# Redesigning a nanobody against a LytTR DNA-binding domain

The target comes from a Brochothrix thermosphacta protein that contains a DNA-binding domain of the LytTR family of transcriptional regulators. The binding site combines an exposed strand near the N-terminus, a lysine and glutamine on a helix, and a hydrophobic patch between them.

Target sequence: MSKKIRLPCENILYFEKKRRLVIITTLHEVFSPYLTTTEVLKQLDTSFIQIHRSYIINSRYVINSGNNKVTVTDSHEEIINLPIGRTFQQSVKQKLRRL

Starting nanobody, 123 residues: QLQLVESGGGLVQAGGSLRLSCTASGFSQWMGWFRQGPGKEREFVASITAGTLSTNYADSVKGRFTISRDNAKNTLYLQMNSLKSEDTAVYYCAATRPGYFYVEFDEDSAAYWGKGTRVTVSS

Computed backbone of the complex, before any changes:
Amino acid sequence: MSKKIRLPCENILYFEKKRRLVIITTLHEVFSPYLTTTEVLKQLDTSFIQIHRSYIINSRYVINSGNNKVTVTDSHEEIINLPIGRTFQQSVKQKLRRL
Amino acid sequence: QLQLVESGGGLVQAGGSLRLSCTASGFSQWMGWFRQGPGKEREFVASITAGTLSTNYADSVKGRFTISRDNAKNTLYLQMNSLKSEDTAVYYCAATRPGYFYVEFDEDSAAYWGKGTRVTVSS
Repeated sequence: MSKKIRLPCENILYFEKKRRLVIITTLHEVFSPYLTTTEVLKQLDTSFIQIHRSYIINSRYVINSGNNKVTVTDSHEEIINLPIGRTFQQSVKQKLRRL
Repeated sequence: QLQLVESGGGLVQAGGSLRLSCTASGFSQWMGWFRQGPGKEREFVASITAGTLSTNYADSVKGRFTISRDNAKNTLYLQMNSLKSEDTAVYYCAATRPGYFYVEFDEDSAAYWGKGTRVTVSS
């Protein structure tokens, strides 16, 4: 029996690939469906940025970006620091400059 | 409000081909074709994404039908080859609501629907 998940993209903070699961952290709750990173990326617009082989973030919630990390926050001031993978540093720098 | 208009349906002999088109009034990340045969429930036929152009097909049409899209024209296509009598149906173009992330695409995922185009396959 499958459960359908339909989430407003504007409520999603970030995705984390963890083994066979993708952990979806939203403003309200967390989901852990079986998905691949490819299946996730094919549905997302340019406001979502892959920063690491295991992390895709919603640029709407970024409050700070450094050389090796991106900081995202929800409306409740919770701070989440996520690593930028070495091979993603150039693309993240370009994409966050444009947003 | 996204609007979808199908065309290309008609009468065709078994073994023949038809190409369906669907013109959308705007962009949708995930579009697809569904069909409803006489006395049957509406069923999924094929879908395609805008970004990677990833496709998915119902088992009953794999190898015979090809879905494609032209993002510049907001147009979705269904090439139907090796048609069979069981392919007789009204074919509907469908699209997802923009701004949502879907774990899977099915009839419940579609927010916008065309009025359909009829395909009749004669034996």

All structures and outcomes here are computed rather than measured, so real binding may differ. Residues are numbered sequentially along each chain, not by an antibody scheme.

In the starting model, the nanobody's G99, F101 and V103 make backbone hydrogen bonds with the target's C9, L7 and I5, respectively. Nearby, binder Q29 and W30 rest against target Q43, while binder T49 and S54 meet target K42. Each step makes one or two swaps in the parent sequence, meaning the best design so far.

1. The predicted binding outlook for G99P + Y100Q is negative. In the parent, G99 bonds to target C9 and Y100 lies across target R6, L7 and P8, but the variant cannot be placed reliably. Proline restricts the backbone and lacks an amide hydrogen, while glutamine gives up an aromatic ring, so either swap could be responsible.

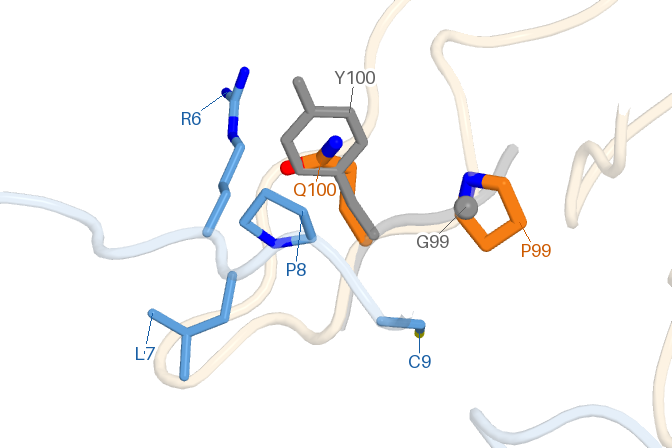
G99P + Y100Q beside target R6, L7, P8 and C9, with old side chains in gray, new ones in orange and target residues in blue. In every panel, a dashed line is a polar contact in that particular model; a bond that most other predictions lack is treated as absent in the text.

2. After V103D + D106S, the predicted affinity is higher. D103 keeps valine's backbone pairing with target I5, adds another hydrogen bond to that backbone, and trades contact with target P33 for K4. S106 gives up a salt bridge to target K4, while binder F101 gains contact with target I5. An acidic residue plausibly suits this lysine-rich end of the target, though the swaps are not tested separately. This variant becomes the parent sequence.

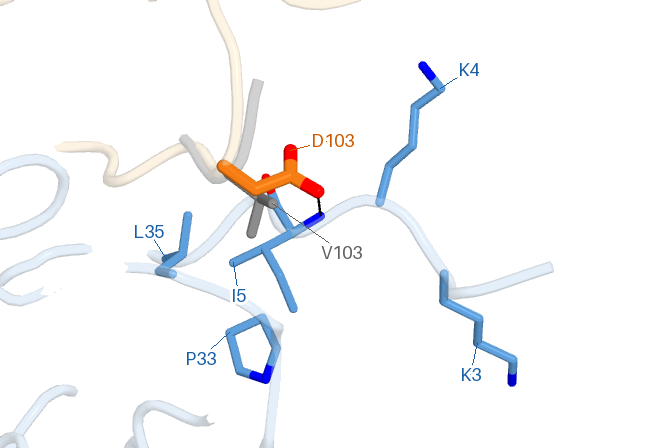
V103D with target K3, K4, I5, P33 and L35.

3. The R97P + D103L variant seems, in the model, to bind less strongly than the parent sequence. L103 keeps the backbone bond to target I5 and reaches the hydrophobic L7, F31 and P33, but loses K4 and the extra hydrogen bond. P97 only grazes target R6, where arginine had no lasting contact, and binder W30 leaves the target helix. The added hydrophobic contact apparently does not offset the costs.

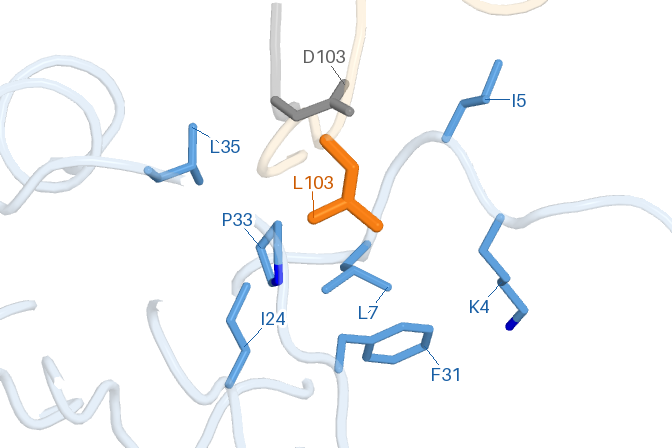
D103L among target residues including K4, I5, L7, F31 and P33.

4. For S54Y, the computed call is weakened binding. Serine and tyrosine both sit against target K42, so the larger ring finds no new partner. The contacts do not explain the decline.

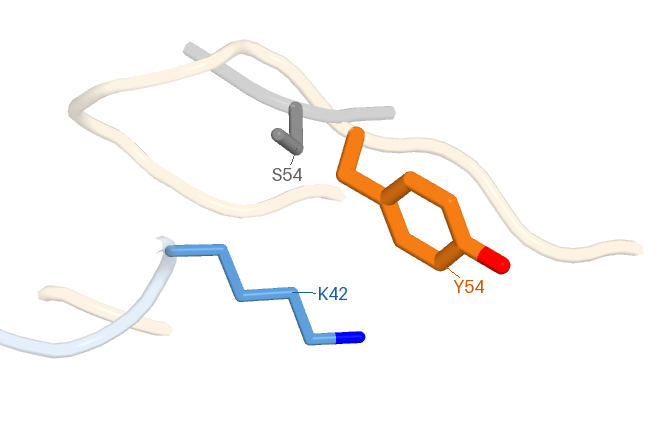
S54Y next to target K42.

5. For the T49S variant, the expected strength of binding shrinks. Serine, like threonine, touches target K42 and hydrogen-bonds to its backbone, and binder W30 and G51 even gain hydrogen bonds to the helix. Threonine's methyl group may help hold the local shape, but the contacts show no clear cause.

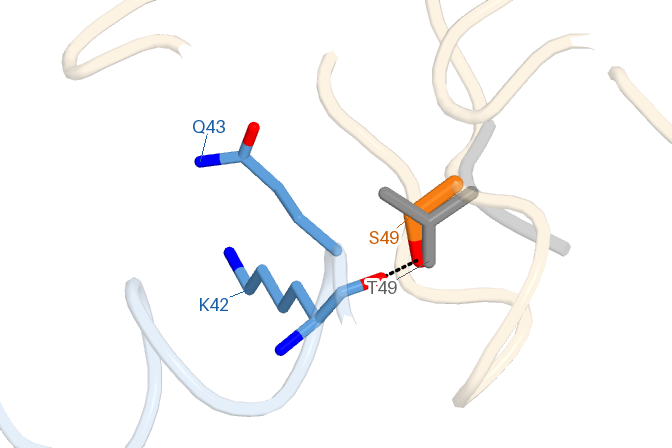
T49S with target K42 and Q43.

6. The modelled interface of S54E + D103M is worse than that of the parent sequence. E54 touches target K42 as serine does, without forming a salt bridge. M103 spreads over target I5, L7, I24, F31 and P33 but leaves K4, which also loses its salt bridges to binder E104 and D108. Exchanging those charge pairs for hydrophobic contact may be a poor trade.

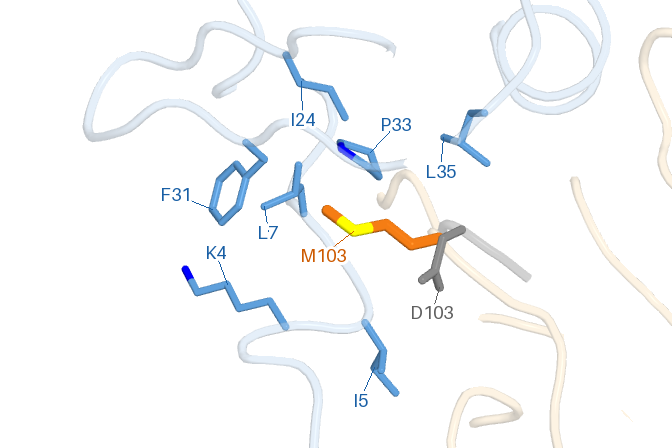
D103M among target residues including K4, I5, L7, I24, F31 and P33.

7. G51N + D108E has a positive predicted binding outlook. Where glycine only brushes target K42 and L44, N51 forms a hydrogen bond to the L44 backbone. E108 is left with a glancing contact in place of aspartate's salt bridge to target K4. The new hydrogen bond is a possible explanation, but neither swap is isolated. Both pass into the parent sequence.

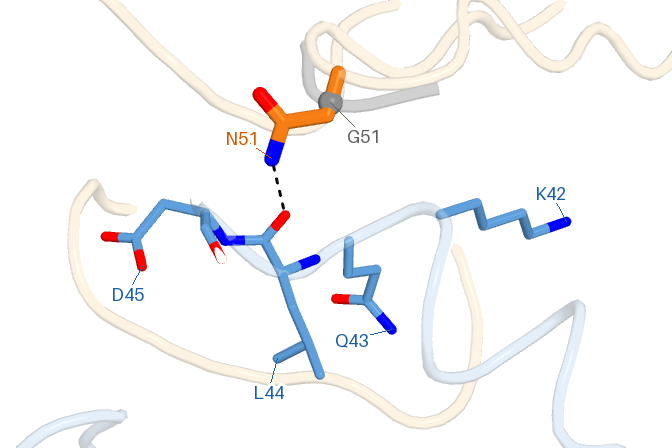
G51N with target K42, Q43, L44 and D45.

8. After T49W + G99M, the computed affinity is far lower. M99 retains the backbone bond to target C9, and W49 touches target Q43 as well as K42. However, binder W30 and T52 lose K42, and binder N51 loses its bond to target L44. A bulky tryptophan may push its neighbours off the helix, although methionine could also strain a loop that had glycine.

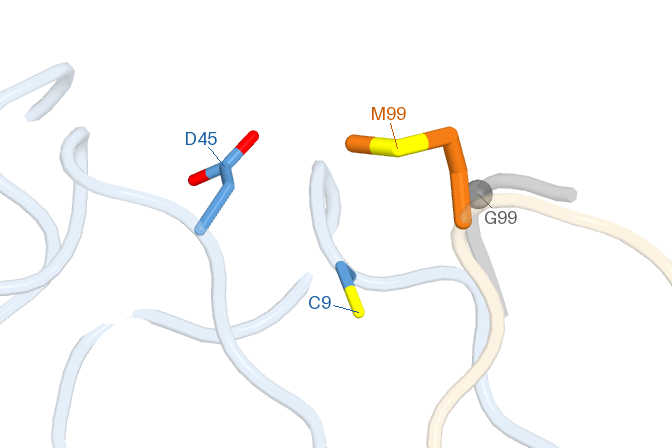
G99M with target C9 and D45.

9. The prediction suggests that W30Y binds far less strongly than the parent sequence. Tryptophan lies against both target K42 and Q43. Tyrosine keeps the Q43 contact but replaces the packing against K42 with a hydrogen bond. Lysine has a long hydrocarbon stem, and covering it with a broad ring may be worth more than an exposed polar bond.

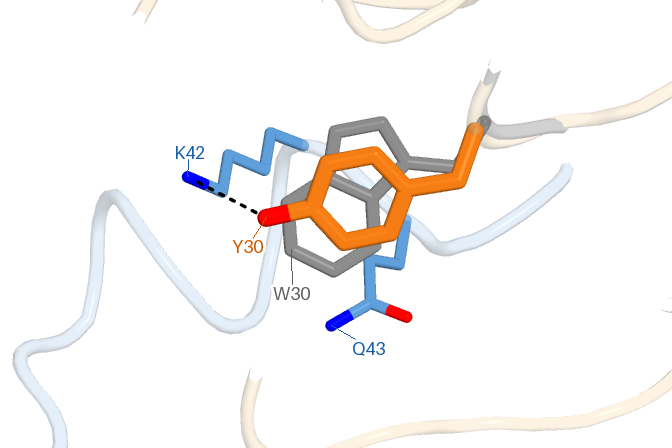
W30Y beside target K42 and Q43.

10. The computed call on Y100W + F101Q is greatly weakened binding, and the model finds no dependable arrangement for the complex. In the parent, Y100 covers the target strand, and F101 nestles among target I5, I12, F15, I24, L35, V40, Q43 and L44. Polar glutamine is probably a poor filling for this mostly hydrophobic pocket, though W100 may contribute to the loss.

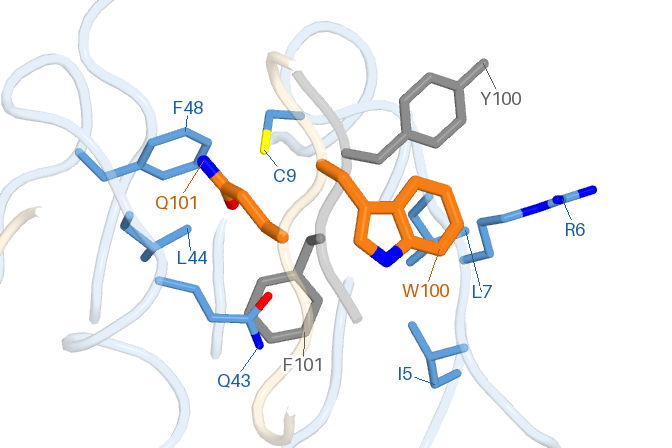
Y100W + F101Q laid onto the parent's pose, with target I5, R6, L7, C9, Q43, L44 and F48.

11. With D103F, the predicted strength of binding falls. Phenylalanine keeps aspartate's contacts with target K4 and I5, pairs with the I5 backbone, and adds R6, L7, F31 and P33. Meanwhile, binder F101 loses target I5 and binder W30 loses target K42. This single swap suggests that a large hydrophobic group here gains contacts at the expense of the fit elsewhere.

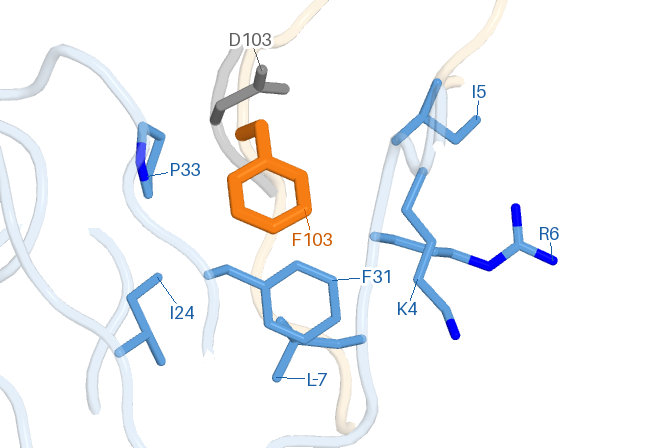
D103F among target residues including K4, I5, R6, L7, F31 and P33.

12. The interface of T49V + D103L is expected to be worse than the parent's. L103 again leaves target K4 for the hydrophobic patch. V49, shaped like threonine but lacking its hydroxyl, no longer holds contact with target K42. Binder W30 comes off the helix and N51 loses its hydrogen bond, which new contacts from binder N51 and E104 do not appear to repay.

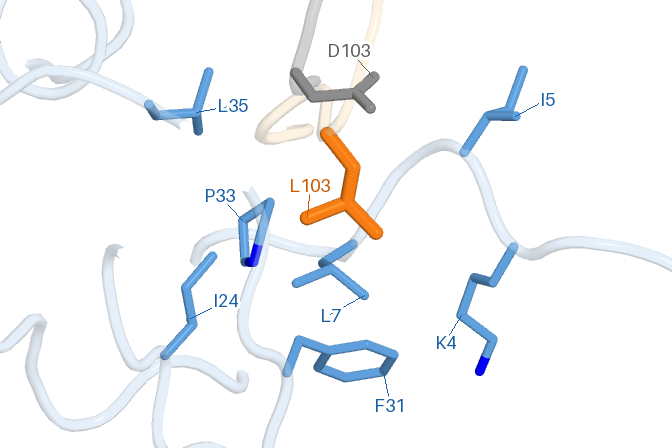
D103L with target K4, I5, L7, I24, F31, P33 and L35.

13. The predicted binding outlook for T96V is strongly positive. Neither threonine nor valine makes a sustained contact with the target, and the only gain is that binder N51 now nestles against target L44. Replacing a hydroxyl with a methyl may settle the base of the long binding loop, but the contacts alone do not explain so large an effect. V96 joins the parent sequence.

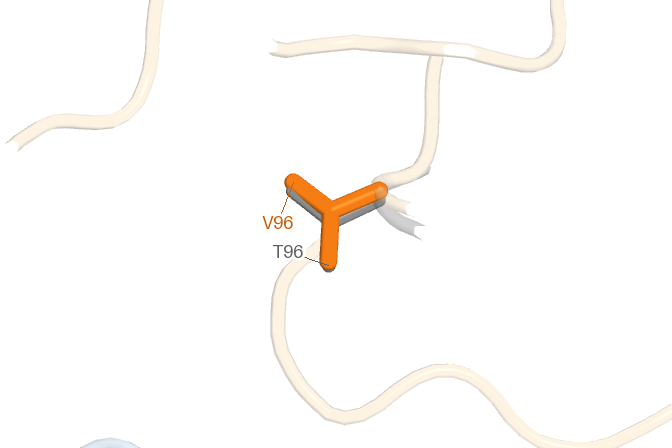
T96V, with no target residue close enough to be drawn.

14. After Y100A, the modelled affinity is much lower. Tyrosine lies along target R6, L7 and P8, whereas alanine only skims that stretch, and binder F101 loses target I5. A methyl group seems too small to replace the ring's packing surface.

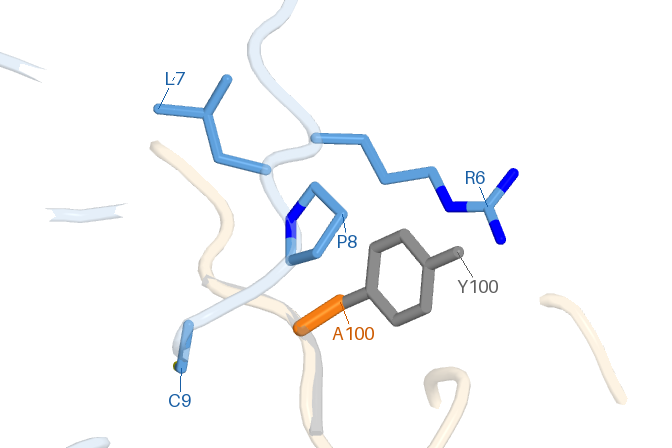
Y100A with target R6, L7, P8 and C9.

15. It seems from the model that Y100I binds far less strongly than the parent sequence. Isoleucine still touches target R6, L7 and P8, while binder N51 loses its packing against target L44 and binder Q29 gains Q43 on the target. Reaching the same residues is evidently not enough. A flat ring probably fits against arginine and proline better than a branched chain does.

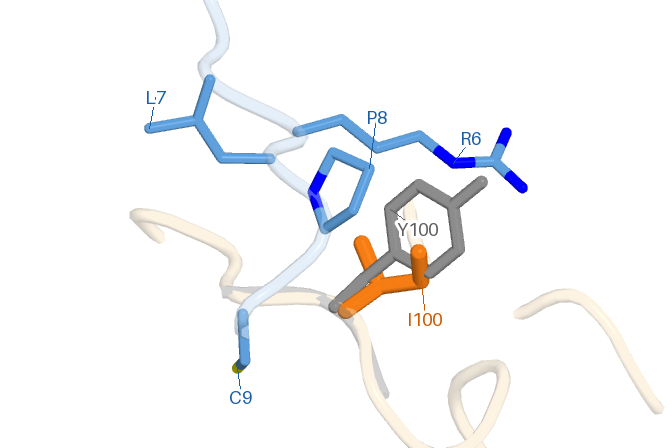
Y100I with target R6, L7, P8 and C9.

16. For W30H + T49Q, the predicted call is sharply weakened binding, with no trustworthy placement on the target. In the parent, W30 covers target K42 and Q43, and T49 hydrogen-bonds to the K42 backbone. A smaller ring and a longer polar side chain may together undo this grip, though their shares cannot be separated.

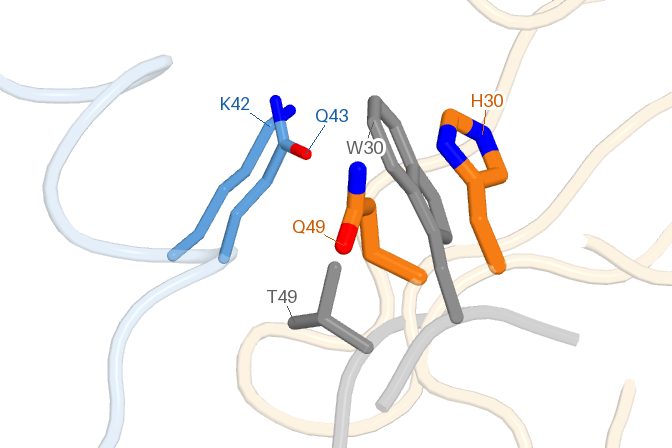
W30H + T49Q beside target K42 and Q43.

The best design is the one from step 13. It carries G51N + T96V + V103D + D106S + D108E and is predicted to bind far better than the starting nanobody, with a confidently modelled interface.

Final sequence: QLQLVESGGGLVQAGGSLRLSCTASGFSQWMGWFRQGPGKEREFVASITANTLSTNYADSVKGRFTISRDNAKNTLYLQMNSLKSEDTAVYYCAAVRPGYFYDEFSEESAAYWGKGTRVTVSS

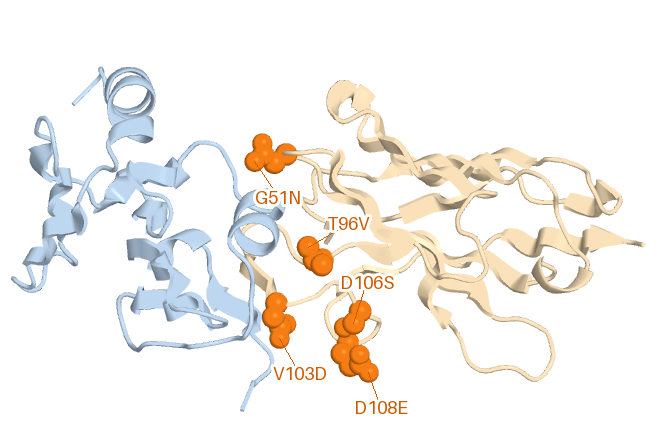
The whole final complex, with the target in pale blue, the binder in pale orange and side chains that differ from the start as orange spheres.

The predictions favor a binder that follows the target's exposed strand and fills the pocket beside it. Binder G99 and F101 supply backbone hydrogen bonds, Y100 lays an aromatic ring over target R6 to P8, and the F101 ring occupies the hydrophobic pocket. Binder Y102, never varied, links target R6 and Q43. At binder position 103, near target K4, aspartate is favored: every variant with leucine, methionine or phenylalanine there fares worse despite touching more of the target.

Around target K42 to L44, the predictions favor the binder's broad W30 ring, the compact hydroxyl-bearing T49, a small S54, and N51 with its hydrogen bond to the target backbone, although N51 is tested only alongside E108. Away from direct contact, they strongly favor valine over threonine at binder position 96. The changes to avoid are shrinking or removing the aromatic rings at the interface, adding bulk at positions 49 and 54, and trading the polar contact at 103 for more hydrophobic surface.